A binder for this site must cover exposed hydrophobic side chains while satisfying the backbone hydrogen-bonding groups of a strand edge and an extended tail. The target is a DUF6894 domain-containing protein from Aureimonas, possibly a single domain of it, and the binder is a nanobody. All structures and binding outcomes here are model predictions, and none comes from an assay.

Target sequence: MRYYFNQIKGDGVVLDHEGSEHPDLAAALTEAVDAAREIMAVAVRSGWDISHEAFEVLDETHQVLARVPFSTVLSQREPSTKL

Starting nanobody: EVQLVESGGGLVQAGDSLRLSCTASGRTEGITSVAWFRQAPGKEREFVSVINLVGGLTDYADSVRGRFSISADSAKNTVYLQMNSLKPEDTAVYYCAVSRDYGVALLLGPESYDHWGQGTQVTVSS

Structure prediction before any mutation:
Amino acid sequence: MRYYFNQIKGDGVVLDHEGSEHPDLAAALTEAVDAAREIMAVAVRSGWDISHEAFEVLDETHQVLARVPFSTVLSQREPSTKL
Amino acid sequence: EVQLVESGGGLVQAGDSLRLSCTASGRTEGITSVAWFRQAPGKEREFVSVINLVGGLTDYADSVRGRFSISADSAKNTVYLQMNSLKPEDTAVYYCAVSRDYGVALLLGPESYDHWGQGTQVTVSS
């Protein structure tokens, strides 16, 4: 299934025109987290904090399935076992 | 299996507030997202709000941003939706839903949620 990763920057958007194939949304989200970490690493080397940015992950119909805030991709907190 | 029970709905006038509760019981381990969706008559179910329990972040549909607030009380296995400044267009059945094993993502689509409550009716008269 094809997913699109649009990068949300302040009041601008970088569109993913090509998309990429993933077996499911969970796999697409793993890629989005990895990509966000890579972009943040490059930004840090140049002295920029882009933690306010996010990915929006869309399906082939351009429905937004998820948002991945860059502020969360460096989290050390494990998944909750309670609400 | 997890069980979800919504409560707190009712009939109110425009400008009023309500607080919805979603209480989880049974198998609650691994839940990473809790969301509220709503469905008005003749419309598709739409996203209202989500809380990600891993990172603590929240998100809201634009139509409710600034008016609604989602929070969690893990000691009570309960997620709340505080709804302020209610409008007639907020009239709907409100559903809570949970998803597991999605890490830090804010899940906005109903297809990502595998367990749903029965819904609670909110009616806002003008």

Numbering is sequential along each chain and follows no antibody scheme. Initially, CDR3 pairs with the target's strand at Leu65 and Arg67 and reaches its helices, CDR2 lies near target Thr72, and CDR1 follows the tail. Every mutation is in the nanobody, and each mutant is compared with the template, the best design up to that point.

The first mutant changes glycine 55 to phenylalanine, at a CDR2 position with no persistent target contact. The model expects binding to rise, and this becomes the template. The ring rests against target Thr72 and Ser75, and the backbone of binder Val104 gains a hydrogen bond to Thr72. Covering this surface probably outweighs the packing lost elsewhere.

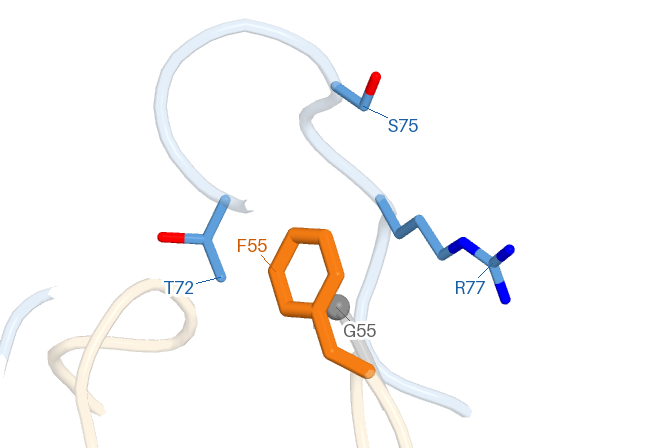
Glycine 55 to phenylalanine beside target Thr72, Ser75 and Arg77, with the old side chain gray, the new one orange and target residues blue. In every panel, a dashed line is a polar contact in that particular model; the text follows the consensus of the predictions, so the two can differ.

Serine 112 to alanine alters a CDR3 residue that only grazes target Leu25. We would call it a predicted winner for binding, and it is carried forward. Alanine grazes Leu25 just as lightly, so the contacts do not explain the gain.

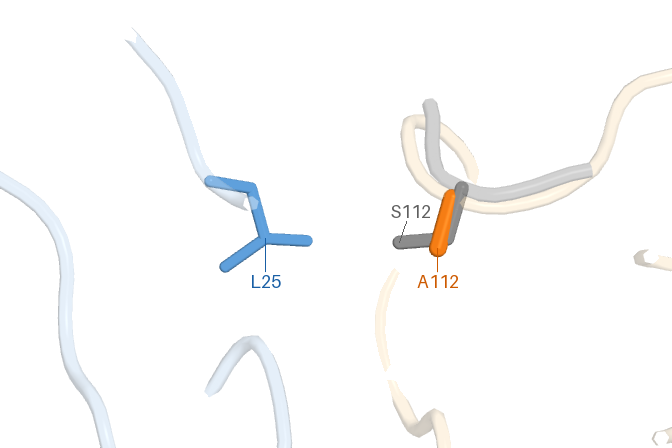
Serine 112 to alanine, with target Leu25.

The next mutant combines aspartate 101 to leucine, valine 104 to asparagine and leucine 106 to isoleucine in CDR3. Asp101 has no stable contact, Val104 touches and hydrogen-bonds to target Thr72, and Leu106 pairs with the backbone of target Arg67. The set is predicted to be favorable for binding and enters the template. Leu101 reaches target Leu25, Asn104 meets Val33 and adds a hydrogen bond to the Thr72 backbone, and Ile106 keeps its pairing while contacting Pro69. Both nonpolar burial and the added bond may help, but their shares cannot be separated.

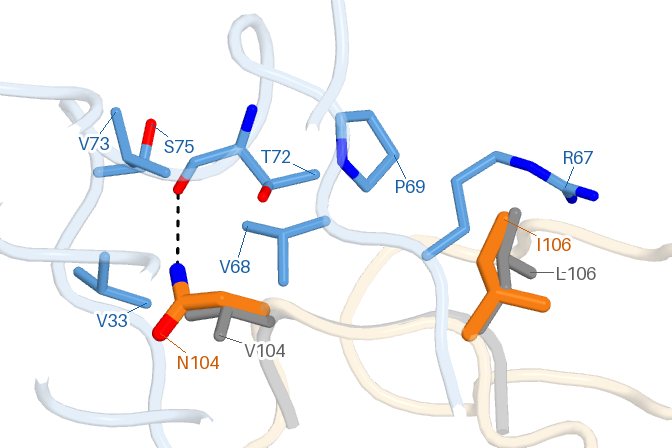
Valine 104 to asparagine and leucine 106 to isoleucine, with target Val33, Arg67, Pro69 and Thr72.

Valine 54 to glycine, phenylalanine 55 to glutamate and tyrosine 102 to aspartate are made together. On the target, Val54 contacts Arg77 and Pro79, Phe55 covers Thr72, Ser75 and Arg77, and Tyr102 lies along Leu29, Thr30 and Val33, hydrogen-bonding to Thr30. Following these mutations, predicted binding is reduced, and the template stands. Gly54 loses contact, Glu55 retains only Thr72, and Asp102 only Leu29, while several tail contacts disappear. Lost CDR2 packing and carboxylates near nonpolar surface are both plausible causes.

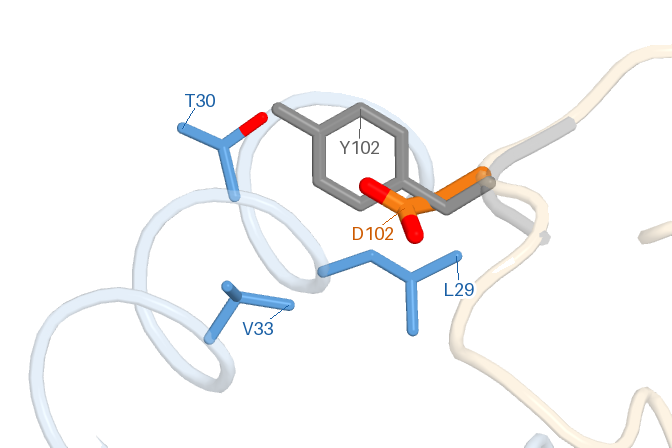
Tyrosine 102 to aspartate, with target Leu29, Thr30 and Val33.

Another mutant carries threonine 28 to valine and glycine 30 to tyrosine in CDR1, with glycine 109 to glutamate in CDR3. The original residues hydrogen-bond to the target backbone at Thr81, Ser80 and Leu65, respectively. This amounts to a large downgrade in modelled binding and is discarded. Val28 lacks the hydroxyl for its bond, whereas Tyr30 keeps the Ser80 bond and reaches target Pro79. Glu109 contacts target Gln63 and Leu65 but loses the backbone pairing. The broken bonds may be responsible, although no mutation is isolated.

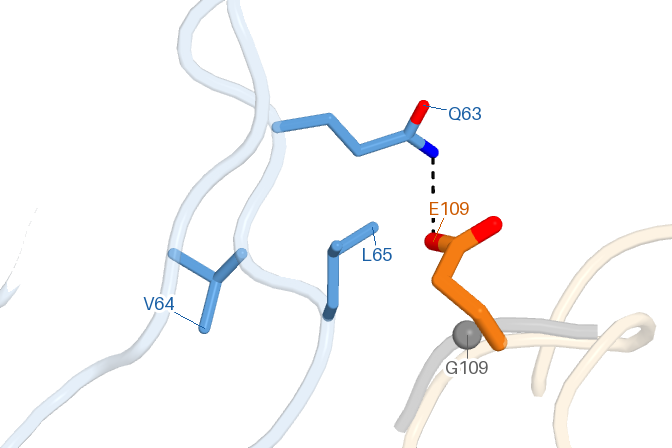
Glycine 109 to glutamate, with target Gln63, Val64 and Leu65.

Threonine 32 to glycine, isoleucine 106 to leucine and leucine 108 to lysine remove side chains that contact target Pro79, Pro69, and Val64 with Ala66, respectively. The model expects binding to fall sharply, so the template is kept. Gly32 hardly reaches Pro79, Leu106 shifts to Arg67, and Lys108 retains only its backbone pairing with Leu65. CDR1 also loses its bonds to target Ser80 and Thr81, suggesting a weakened hold on both tail and strand.

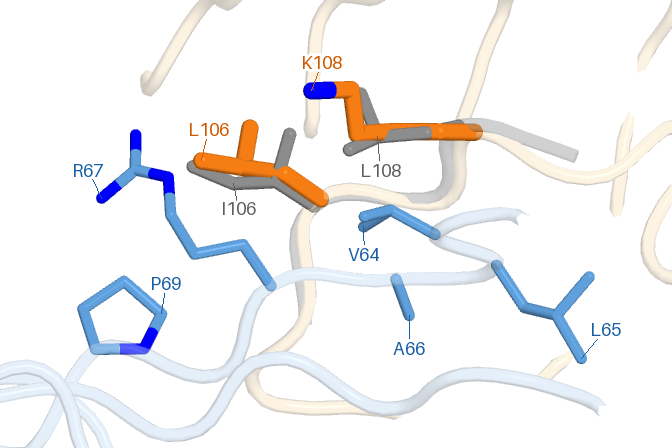
Isoleucine 106 to leucine and leucine 108 to lysine, with target Val64, Leu65, Ala66, Arg67 and Pro69.

Leucine 108 to tyrosine enlarges the residue that touches target Val64 and Ala66 and pairs with Leu65. We would call it neutral for predicted binding, and it is not retained. The ring extends from target Val64 to Arg67, but binder Asp59 loses its salt bridge to Arg67 and binder Ile106 leaves Pro69. These changes may cancel.

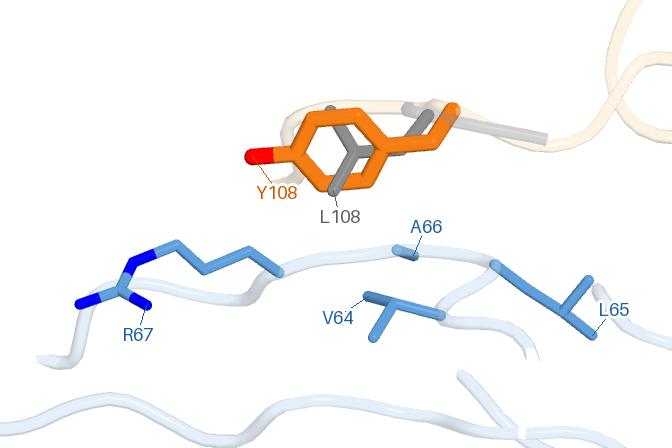
Leucine 108 to tyrosine, with target Val64, Leu65, Ala66 and Arg67.

Phenylalanine 55 to leucine, tyrosine 102 to glutamate and isoleucine 106 to leucine together replace side chains lying against target Thr72, Ser75 and Arg77, the Leu29 helix, and Pro69, respectively. The combination is computed to be unfavorable for binding and is dropped. Leu55 keeps only Thr72, Glu102 has no lasting contact, and Leu106 loses Pro69. CDR1 again gives up tail contacts, so the cost is probably shared among several positions.

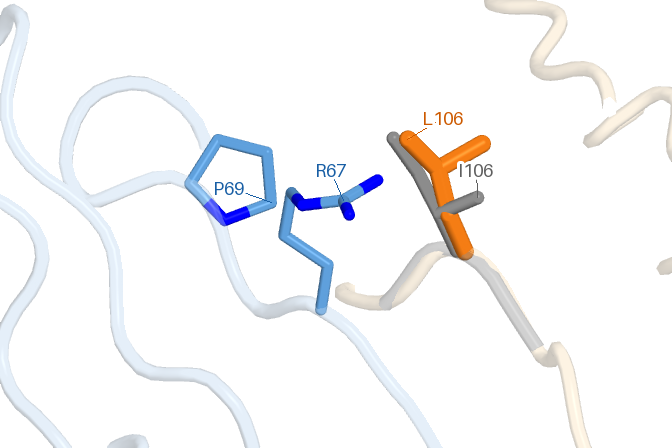
Isoleucine 106 to leucine, with target Arg67 and Pro69.

Leucine 57 to lysine changes a CDR2 residue at the margin of target Pro69 and Thr72. Following this mutation, predicted binding is reduced, and leucine stays. Lysine actually makes more contact with both residues, so packing does not explain the loss. The cost of partly burying a charge might.

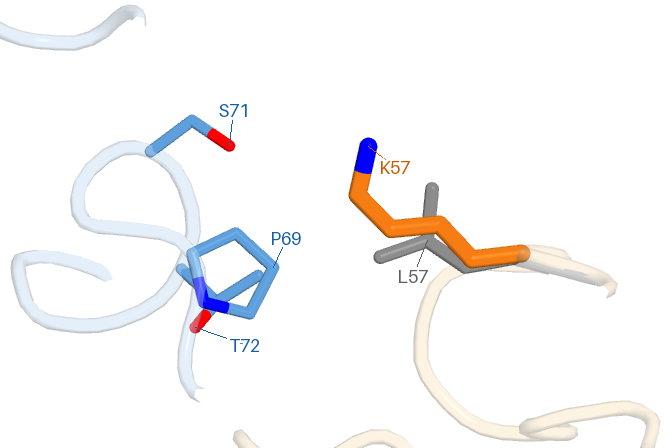
Leucine 57 to lysine, with target Pro69, Ser71 and Thr72.

Leucine 108 to isoleucine moves the branch point of the side chain touching target Val64 and Ala66. It can be regarded as a neutral mutation for modelled binding, leaving the template unchanged. Isoleucine contacts target Arg67 instead and preserves the Leu65 pairing, which may matter more than side-chain shape.

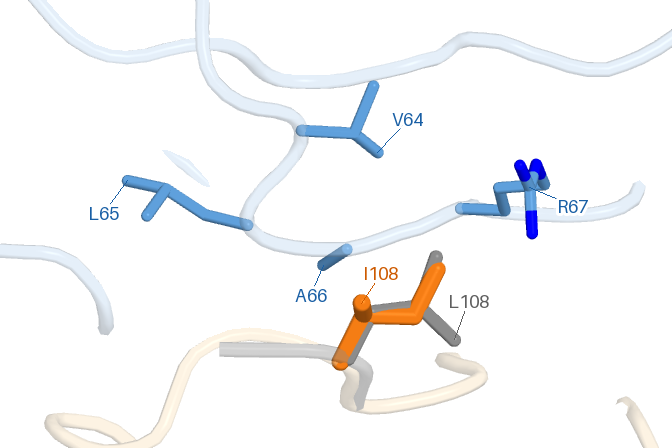
Leucine 108 to isoleucine, with target Val64, Leu65, Ala66 and Arg67.

Tyrosine 102 to asparagine removes the ring that spans target Leu29, Thr30 and Val33, along with its hydrogen bond to Thr30. The model expects binding to rise, and this mutant becomes the template. Asn102 touches only Leu29, but binder Leu101 now reaches Leu29 too, and the backbone of binder Val54 bonds to target Arg77. A small, uncharged residue may let the loops settle better. Losing the ring is therefore unlikely by itself to explain the earlier aspartate and glutamate mutants.

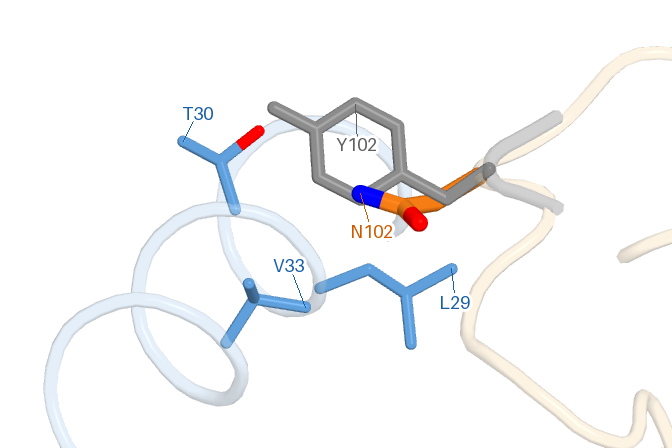
Tyrosine 102 to asparagine, with target Leu29, Thr30 and Val33.

Asparagine 102 to glycine deletes the side chain that contacts target Leu29. We would call this neutral for predicted binding, and asparagine is kept. Glycine scarcely reaches Leu29, and binder Leu101 and Ala105 lose contact with it, suggesting that close packing here is dispensable.

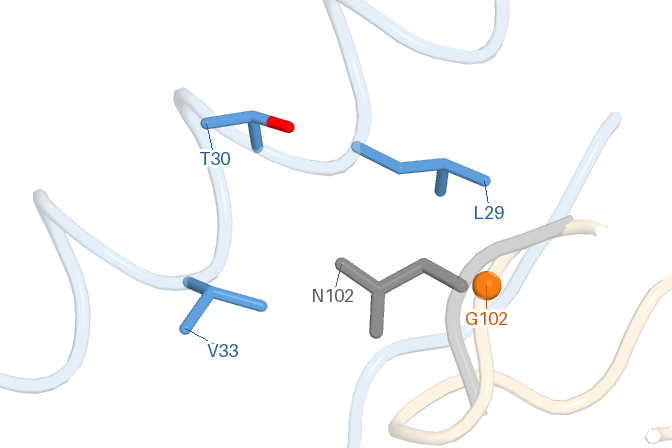
Asparagine 102 to glycine, with target Leu29, Thr30 and Val33.

Glycine 30 to serine adds a side chain where CDR1 pairs with the backbone of target Ser80. The mutation is predicted to be neutral for binding and is not adopted. The bond persists, presumably because it uses only main-chain atoms and serine is small.

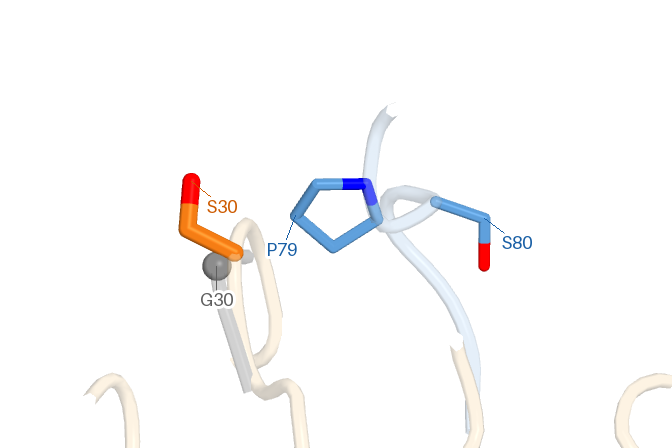
Glycine 30 to serine, with target Pro79 and Ser80.

Leucine 108 to tyrosine recurs on the current template, where leucine touches target Ala66 and pairs with Leu65. Following the mutation, predicted binding is essentially unaltered, and the template stands. The ring again covers target Val64 to Arg67, while the Arg67 salt bridge, the Pro69 contact and now the Ser80 bond are lost. The same trade appears to operate.

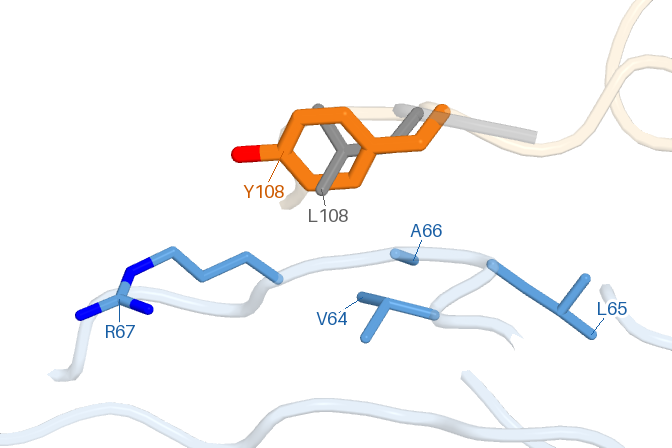
Leucine 108 to tyrosine, with target Val64, Leu65, Ala66 and Arg67.

Alanine 105 to isoleucine, glycine 109 to serine and glutamate 111 to valine are combined in CDR3. Ala105 touches target Leu29, Gly109 pairs with target Leu65, and Glu111 contacts Leu65 near the like charge of target Asp59. The set amounts to a neutral change in modelled binding and is not carried forward. Ile105 extends to target Val33 and Val68, Ser109 keeps the pairing, and Val111 removes the charge but has little contact. Binder Asn102 and Asn104 lose helix contacts, which may offset any gain.

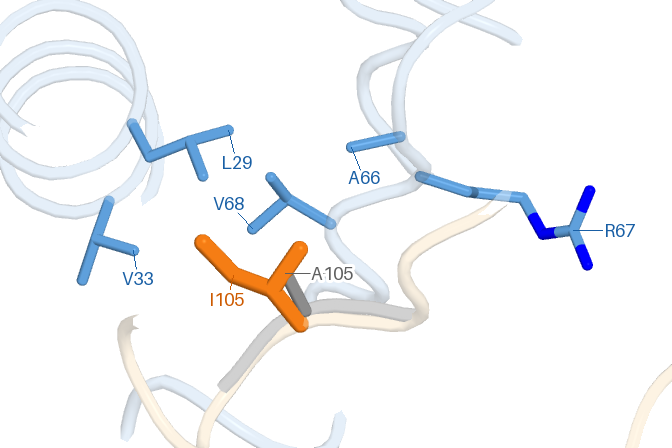
Alanine 105 to isoleucine, with target Leu29, Val33 and Val68.

Leucine 101 to lysine replaces a side chain lying against target Leu25, Ala26 and Leu29. The model expects binding to hold, and leucine remains. Lysine only brushes Ala26, but binder Asn102 now touches that residue and bonds to its backbone, possibly compensating.

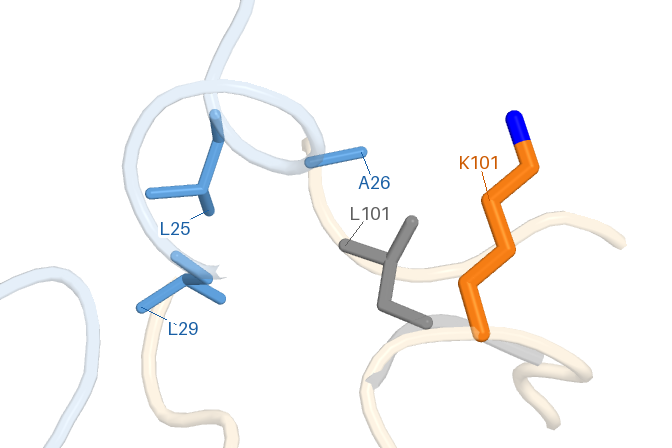
Leucine 101 to lysine, with target Leu25, Ala26 and Leu29.

The best design overall carries Phe55, Leu101, Asn102, Asn104, Ile106 and Ala112. It is predicted to bind far better than the starting nanobody, and its interface is modelled with confidence.

Final nanobody: EVQLVESGGGLVQAGDSLRLSCTASGRTEGITSVAWFRQAPGKEREFVSVINLVFGLTDYADSVRGRFSISADSAKNTVYLQMNSLKPEDTAVYYCAVSRLNGNAILLGPEAYDHWGQGTQVTVSS

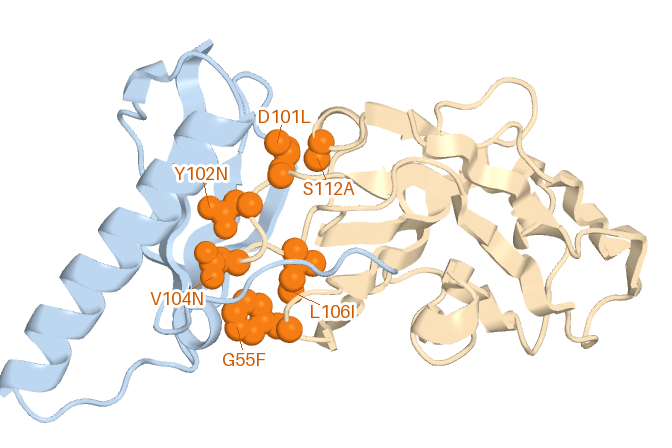
The final complex, with the target pale blue, the nanobody pale orange and side chains that differ from the start as orange spheres.

The predictions favor a binder whose positions 106, 108 and 109 pair with the target backbone at Arg67 and Leu65, while Thr28, Gly30 and Thr32 hold the target's tail from Pro79 to Thr81. They favor an aromatic ring at binder position 55 over target Thr72, Ser75 and Arg77, a small uncharged residue at 102, and alanine at 112. Binder Asn104, bonding to target Thr72, and Ile106, against Pro69, are supported only as part of a group with Leu101, which itself can give way to lysine. Position 108 accepts several hydrophobic shapes, and added bulk there brings no predicted gain. Lysine at 57 is disfavored. So, with less certainty because they appear only in combinations, are acidic residues at 55, 102 and 109, lysine at 108, and mutations that strip side-chain contacts from 28, 32 or 54.